Side-chain replacements in a minibinder against a halobacterial MarR regulator

The target was a MarR family transcriptional regulator from Halobacteria, or possibly one domain of it.

Target sequence: MRAKREYRNRAETEVAVLDALVDRADDGMTVFALRAAAEVDIDELERALEALKEDDLIVVEPGASETVIKPADRVVPEVPTDDEDEQSIGDWLRDRLPF

The site combined helices, strands and their connecting loops, and the binder facing it was a helical protein of 86 residues.

Starting design: SMAVPYIEEFRRETGFSERMYKFFLEFARRDPRAAELVVKRALEKVRRGLAKSPLEAAEDAGVELSREEGVDPRAMNKAFIKVILN

A model of the two together, with the target as the first chain:
Amino acid sequence: MRAKREYRNRAETEVAVLDALVDRADDGMTVFALRAAAEVDIDELERALEALKEDDLIVVEPGASETVIKPADRVVPEVPTDDEDEQSIGDWLRDRLPF
Amino acid sequence: SMAVPYIEEFRRETGFSERMYKFFLEFARRDPRAAELVVKRALEKVRRGLAKSPLEAAEDAGVELSREEGVDPRAMNKAFIKVILN
């Protein structure tokens, strides 16, 4: 699952971080789990998180024993999206074309 | 605790920023033993050219020590969040 389209017009590393957070939105992620999931180095992650925090696109959720980072609610698609939903527009257009 | 002398040595060797210094001190405040072990190993990694930044060295050290000796990664995670995302 990916971040909503209106939040994807940003640096590539910021989008990778948002997508990783949205994919695990319910649980949240520690910093080091997030770095691995987004496949960025830790210095890139530091800069991406600062930018996303500045824009209020991430939140920190304190826990009893562990603190996690989650995406802001508005970043997460309201309807569960999987690969089957993403293909429907392309298939619809192909079916309507005479070719 | 022995964490602070290693943090000072790490800073002398790498010249890392005041913000990174605050991160390591916060880590040491939360878990002095984990900070000592992580910073000692991170310093070794930098001396051997095995990491390109102090933060990478600390992350790699933390992963290794968690696997090898069960060092708890939570204090470093919380210190990062408090200092870097504040």

At this site the target presented the nonpolar Val31, Phe32, Ile42, Leu49, Val60 and Ile69 among charged residues such as Arg35, Asp41, Asp43 and Glu46. The binder met them mainly with its fourth and fifth helices, and all replacements were made in the binder. Every structure, and every gain, loss or tie, was computed rather than measured.

The first mutant combined Lys78→His and Ile81→Glu in helix 5. Lys78 had grazed target Ser65, Glu66 and Thr67, while Ile81 had rested against target Val31, Val60 and Thr67. For this mutant, predicted association was strongly disfavored relative to the starting design. No reliable bound structure emerged. Burying a carboxylate against valines was a plausible cause, though the replacements were not separated.

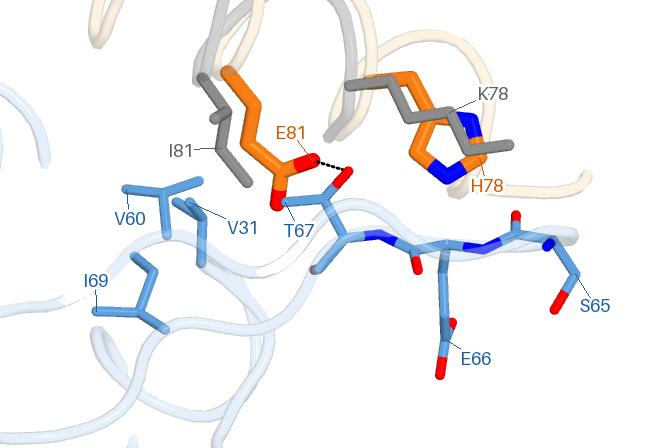
Ile81→Glu and Lys78→His near target Val31, Val60 and Thr67, with old side chains gray, new ones orange and target residues blue. Dashes in these pictures mark polar contacts in a single prediction; the discussion ignores those that don't recur across predictions.

The next mutant carried Arg19→His, Lys78→Arg and Phe80→Glu. Arg19, in helix 2, had formed a salt bridge with target Glu50, Lys78 had been peripheral, and Phe80 had lain against target Val31, Ile42 and Glu46. These replacements were predicted to leave the binder holding far less tightly. It could not be placed with confidence, perhaps because Glu80 put a negative charge beside target Glu46.

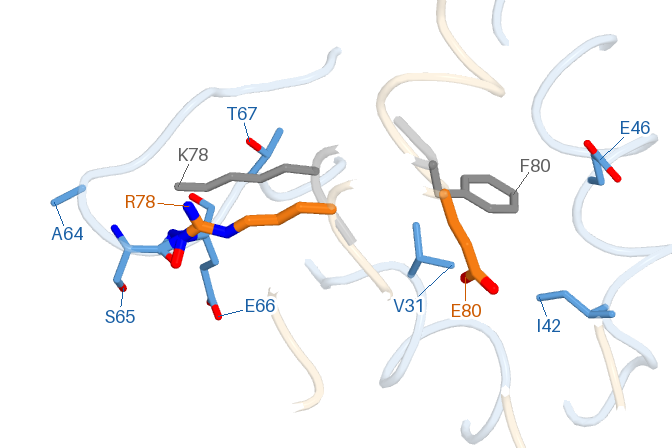
Lys78→Arg and Phe80→Glu with target Val31, Ile42, Glu46 and Glu66.

Glu59→Arg was paired with Ile84→Val. Glu59, in helix 4, had touched target Phe32 and formed a salt bridge with target Arg35; Ile84, in helix 5, had touched target Glu46. Of the starting design and this mutant, the better predicted binder was the starting design, by far. The mutant's complex was uncertain, but repulsion between Arg59 and target Arg35 may have contributed.

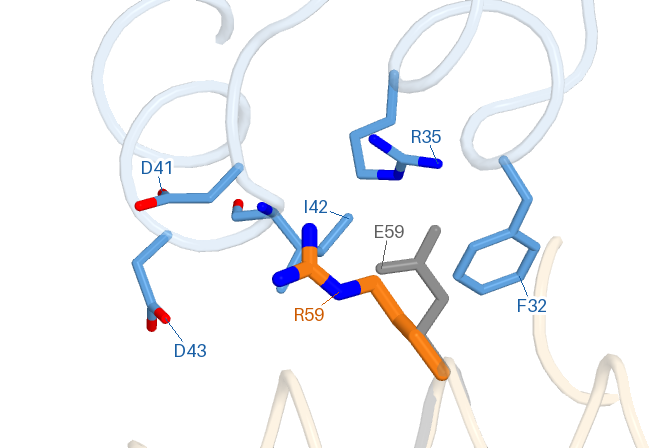
Glu59→Arg, overlaid on the earlier complex, near target Phe32 and Arg35.

Met76→Phe and Ile81→Tyr added aromatic rings to helix 5. Met76 had contacted target Phe32, and Ile81 the target patch around Val31 and Val60. Modelled association was heavily disfavored relative to the starting design. No dependable arrangement was found. Either ring might have been too bulky for the space available.

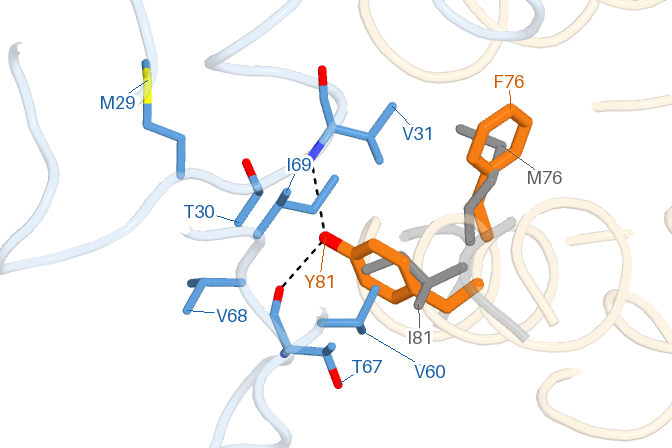
Ile81→Tyr and Met76→Phe with target Val31, Val60, Thr67 and Ile69.

Arg74→Lys and Asn77→Ile altered the same helix. Arg74 had leaned on target Ser65 and Glu66. Asn77 had touched target Thr30 and Phe32 and hydrogen-bonded to the target backbone at Val31 and Thr67. The pair was expected to leave binding much weaker, and the binder's position was unresolved. An isoleucine side chain cannot make an amide's hydrogen bonds, which suggested a cause without excluding a role for Lys74.

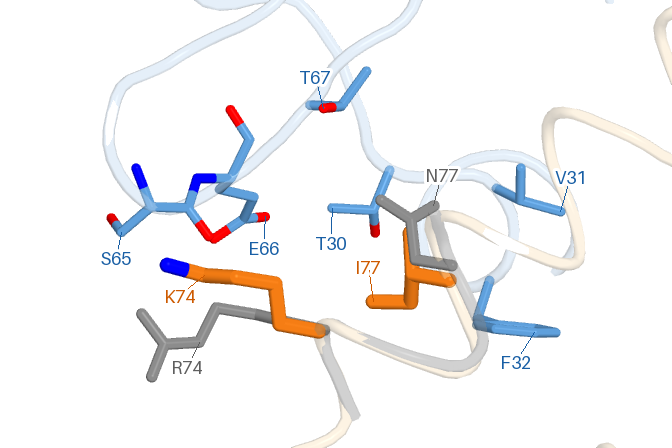
Asn77→Ile and Arg74→Lys, overlaid on the earlier complex, near target Val31, Glu66 and Thr67.

Another mutant joined Glu59→Arg, Met76→Gln and Phe80→Pro. Glu59 had paired with target Arg35, Met76 had touched target Phe32, and Phe80 had covered target Val31 and Ile42. Between this mutant and the starting design, the prediction greatly preferred the latter. No credible complex was obtained. Charge repulsion, lost nonpolar surface and distortion of the helix by proline were all possible reasons.

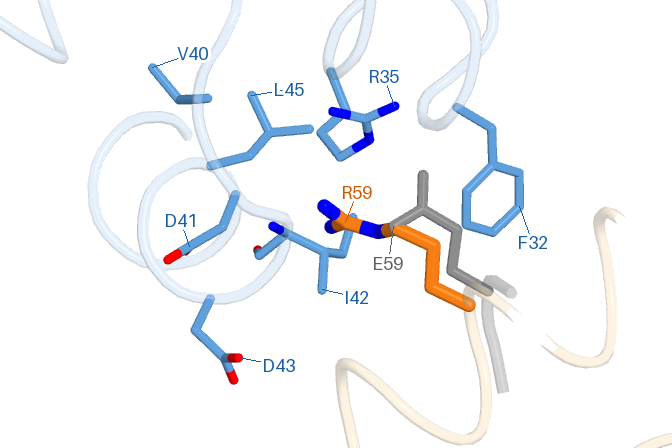
Glu59→Arg, superimposed on the earlier complex, near target Phe32, Arg35 and Ile42.

Lys78→Asp reversed the charge of a residue that had only brushed target Ser65, Glu66 and Thr67. For the binder carrying it, predicted association was favored over the starting design, and it became the best design so far. Asp78 made only glancing contact with target Thr67, and binder Lys52 lost its packing against target Asp41. These contacts did not explain the gain.

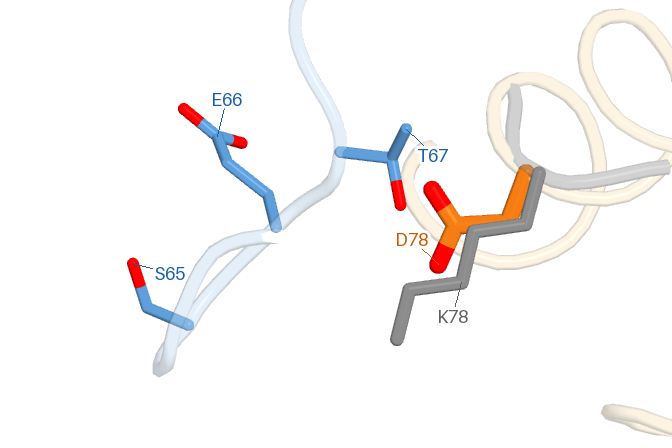
Lys78→Asp beside target Ser65, Glu66 and Thr67.

With Asp78 carried forward, Phe80→Leu and Ile84→Lys were introduced. Phe80 had touched target Val31 and Glu46, and Ile84 also met that glutamate. The replacements were predicted to leave binding far looser. The binder shifted, bringing Leu80 onto target Thr30 and Phe32 and leaving Lys84 without a steady partner. Binder Asp60 gained a salt bridge to target Arg35, but binder Arg19 and Lys52 lost theirs. Changing both hydrophobic neighbors may have unseated helix 5.

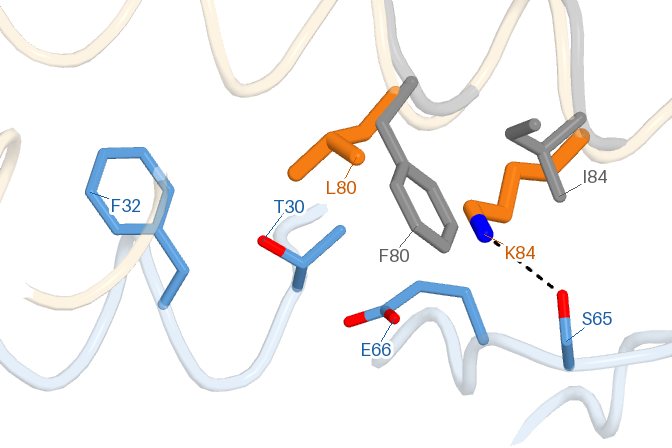
Phe80→Leu and Ile84→Lys near target Thr30 and Phe32, with the old binder overlaid on the new complex.

Glu59→Asn removed the charge that had paired with target Arg35 beside Phe32. Of the two designs, the better predicted binder was the best design so far. Asn59 touched target Phe32, Arg35 and Ile42 and hydrogen-bonded to the arginine, which also gained a salt bridge from binder Asp60. Apparently the small amide gave up its own ion pair while offering too little in exchange.

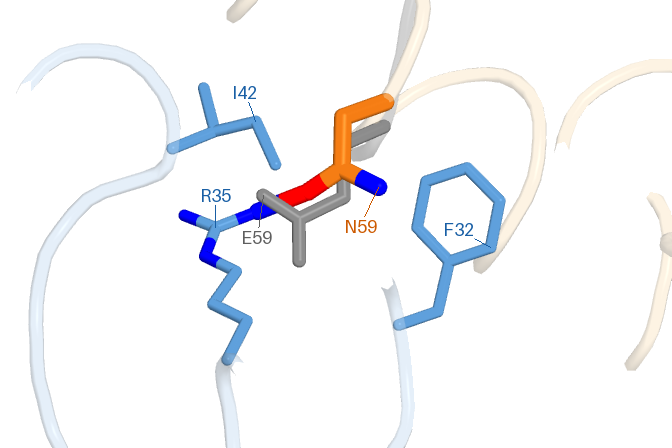
Glu59→Asn among target Phe32, Arg35 and Ile42.

Asn77→Arg was combined with Ile84→Lys. Asn77 had hydrogen-bonded to the target backbone, and Ile84 had rested on target Glu46. Computed association was strongly disfavored relative to the best design so far. The binder found no convincing position. Arginine was probably too long to reproduce the asparagine's bonds, although Lys84 could also have been responsible.

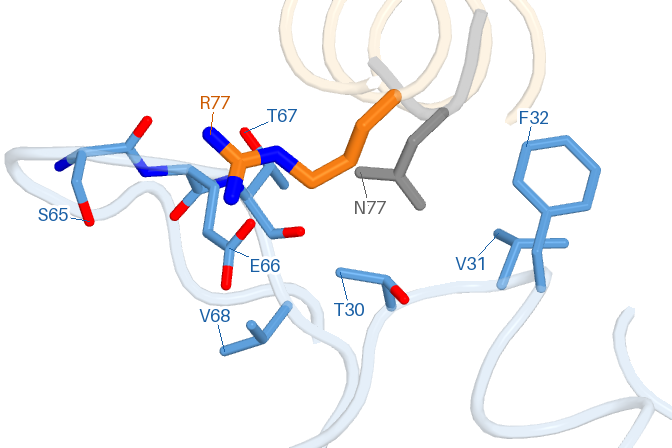
Asn77→Arg, overlaid on the earlier complex, near target Val31, Phe32 and Thr67.

Glu59→Phe came with Phe80→Leu. Glu59 had contacted target Phe32 and Arg35, and Phe80 target Val31 and Glu46. Together they were predicted to tighten binding, and both entered the best design so far. Phe59 lay against target Val31, Phe32 and Ile42, while Leu80 touched only target Val31. Binder Asp60 took over the salt bridge to target Arg35, and binder Arg19 and Lys52 added packing. The new ring plausibly covered a nonpolar patch while its neighbor satisfied the charge, but neither replacement was tested alone.

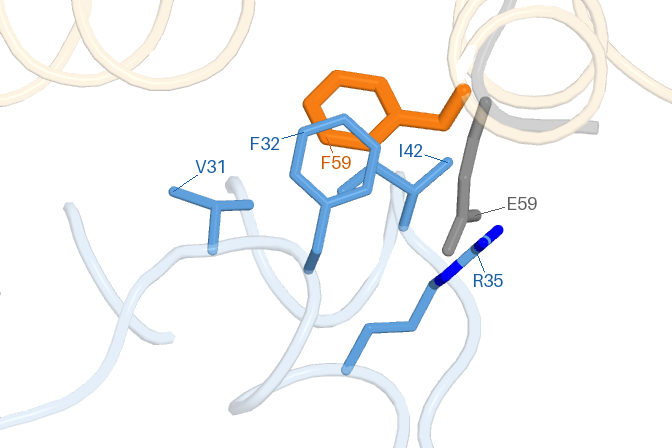
Glu59→Phe among target Val31, Phe32, Arg35 and Ile42.

Phe59→Met and Ile81→Tyr followed. Phe59 had covered that patch, and Ile81 had nestled among target Val31, Val60, Thr67 and Ile69. Of the two designs, the best design so far remained the better modelled binder. Met59 kept the ring's partners and added target Arg35. Tyr81 hydrogen-bonded to the target backbone at Met29, Thr30 and Val31 but no longer touched target Val60. The new bonds may not have repaid a poorer nonpolar fit at either position.

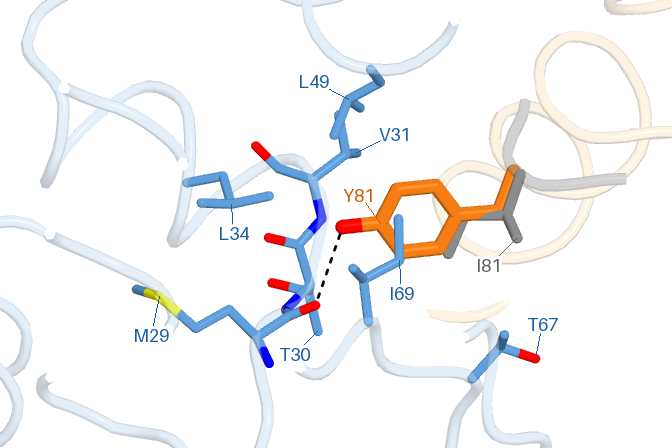
Ile81→Tyr with target Met29, Thr30, Val31, Thr67 and Ile69.

The next mutant carried Pro73→Leu, Leu80→Phe and Ile84→Tyr along helix 5. Pro73 had touched target Phe32 and Phe99, Leu80 target Val31, and Ile84 target Glu46 and Leu49. Predicted association was favored over the best design so far, and all three were carried forward. Leu73 met target Phe32, the restored Phe80 spanned target Val31, Ile42 and Glu46, and Tyr84 lay on target Glu46. Binder Glu56 gained a salt bridge to target Arg35, though it also approached the like charge of target Asp41. Fuller packing by Phe80 was one possible reason, but the credit could not be divided.

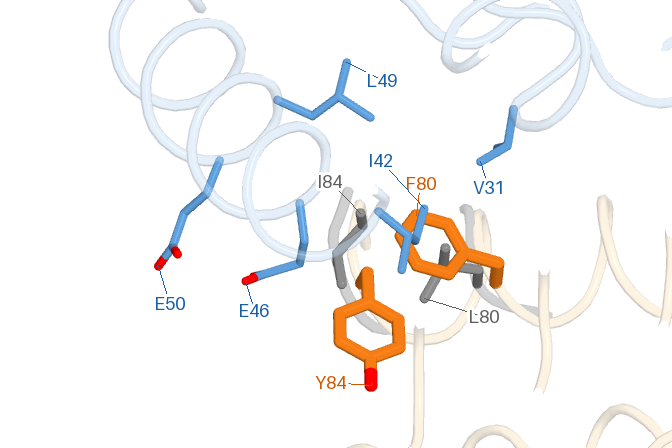
Leu80→Phe and Ile84→Tyr with target Val31, Ile42, Glu46 and Leu49.

Phe59→Met was then paired with Leu85→Lys. Phe59 had touched target Val31, Phe32 and Ile42; Leu85, just beyond helix 5, had touched target Leu49, Lys53, Val60 and Ile69. The pair was expected to weaken binding. Met59 traded target Val31 for Arg35. Lys85 packed only against target Val60, although its backbone hydrogen-bonded to target Lys53. Lost hydrophobic contact at either position could have accounted for the result.

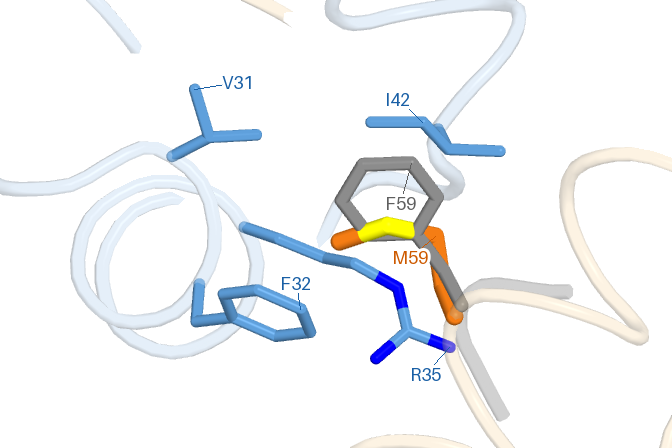
Phe59→Met among target Val31, Phe32, Arg35 and Ile42.

Asp60→Gln and Val63→Tyr changed helix 4, where Asp60 had paired with target Arg35 and Val63 had touched target Phe32. Of this mutant and the best design so far, neither was the better predicted binder, and the replacements were not kept. Both new side chains merely skimmed those partners, while binder Phe59 gained contact with target Arg35. Binder Glu56, also paired with that arginine, may have made Asp60 dispensable.

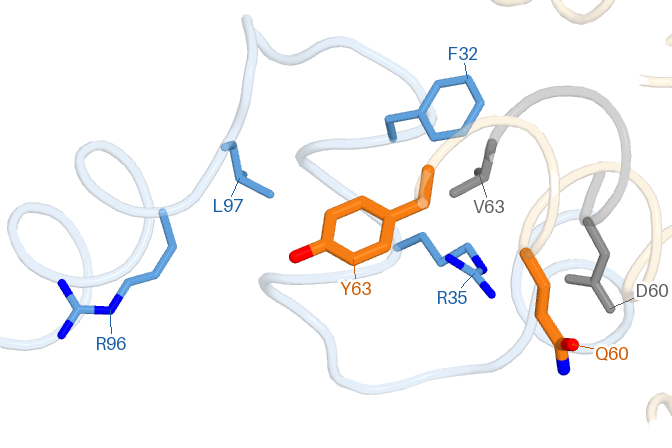
Val63→Tyr and Asp60→Gln near target Phe32 and Arg35.

Ser53→Gln, Glu56→Tyr and Phe59→Asp were made together. Ser53, in a loop, had hydrogen-bonded to target Asp43, Glu56 had engaged target Arg35 and the backbone of target Ile42, and Phe59 had covered the nonpolar patch. Modelled association was greatly disfavored relative to the best design so far. Gln53 and Tyr56 scarcely reached the target. Asp59 paired with target Arg35 in place of binder Asp60 but made no contact with target Val31 or Phe32. Losing hydrogen bonds and nonpolar cover together was the likely cost.

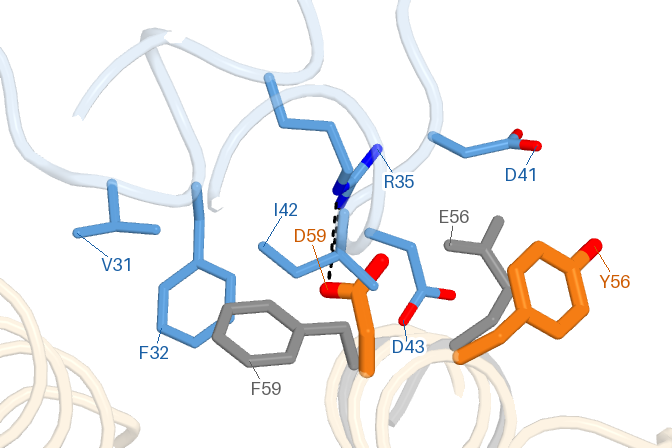
Glu56→Tyr and Phe59→Asp with target Phe32, Arg35, Asp41 and Ile42.

Tyr84→Thr shortened a side chain that had rested on target Glu46. It was predicted to leave the binder holding about as tightly, and Tyr84 was retained. Thr84 only grazed target Glu46 and Glu50, while binder Leu85 gained contact with target Ile58. A large ring at position 84 therefore seemed unnecessary.

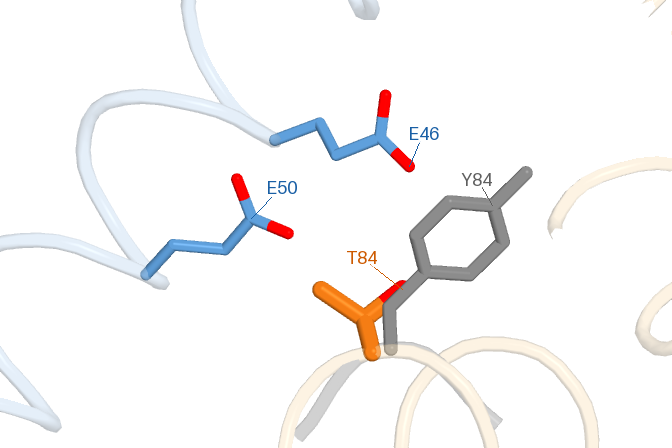
Tyr84→Thr beside target Glu46 and Glu50.

Arg33→Val in helix 3 and Ala75→Pro in helix 5 accompanied Glu56→Gln. Only Glu56 had made steady contacts, pairing with target Arg35 while lying close to target Asp41 and Asp43. Neither the mutant nor the best design so far was computed to bind better, so the design stayed unchanged. Gln56 touched only target Ile42, and Val33 and Pro75 had no steady partners. Relief of repulsion may have offset the lost salt bridge and backbone hydrogen bond.

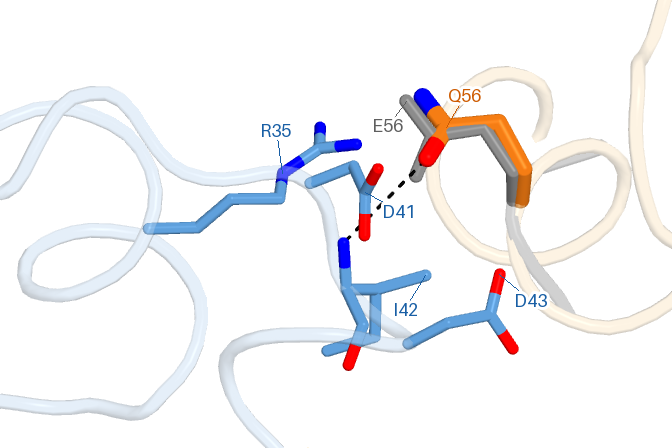
Glu56→Gln with target Arg35, Asp41, Ile42 and Asp43.

Val63→Thr and Leu73→Val replaced residues that had both contacted target Phe32. Predicted association was on par with the best design so far, and neither was adopted. Val73 still met target Phe32, Thr63 hardly did, and binder Phe59 gained contact with target Arg35. This edge of the interface appeared to tolerate modest changes.

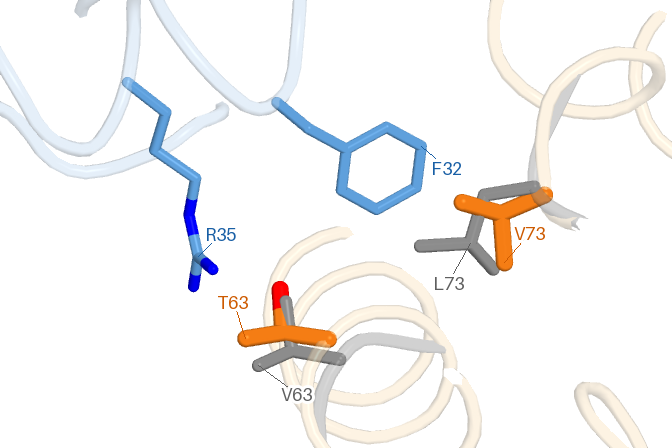
Leu73→Val and Val63→Thr near target Phe32 and Arg35.

The best design overall differed from the start by Glu59→Phe, Pro73→Leu, Lys78→Asp and Ile84→Tyr, with phenylalanine back at position 80. It was predicted to bind far better than the start, and its interface was modelled with confidence.

Final design: SMAVPYIEEFRRETGFSERMYKFFLEFARRDPRAAELVVKRALEKVRRGLAKSPLEAAFDAGVELSREEGVDLRAMNDAFIKVYLN

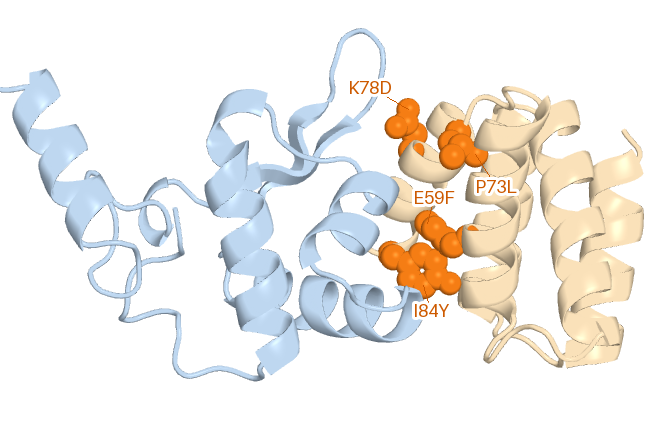
The final complex, with the target pale blue, the binder pale orange and side chains that differ from the start as orange spheres.

Taken together, the predictions favored a hydrophobic center bordered by polar contacts. The center comprised binder Phe59 and Phe80 over target Val31 and Ile42, supported by binder Leu55 and Met76, with binder Ile81 and Leu85 against target Val60 and Ile69. Binder Asn77 supplied a short amide for bonding to the target backbone. Aspartate was preferred to lysine at binder position 78, and in the final complex it hydrogen-bonded to the backbone of target Thr67. At the border, an acid at binder position 56 or 60 met target Arg35, while binder Arg19, Lys52 and Ser53 met target acids. Binder positions 63, 73 and 84 allowed some variety.

The predictions disfavored asparagine at binder position 59. They also went against mutants with arginine, aspartate or methionine there, isoleucine or arginine at 77, glutamate or proline at 80, glutamate or tyrosine at 81, or lysine at 84 or 85, although each of these was tested only alongside other replacements.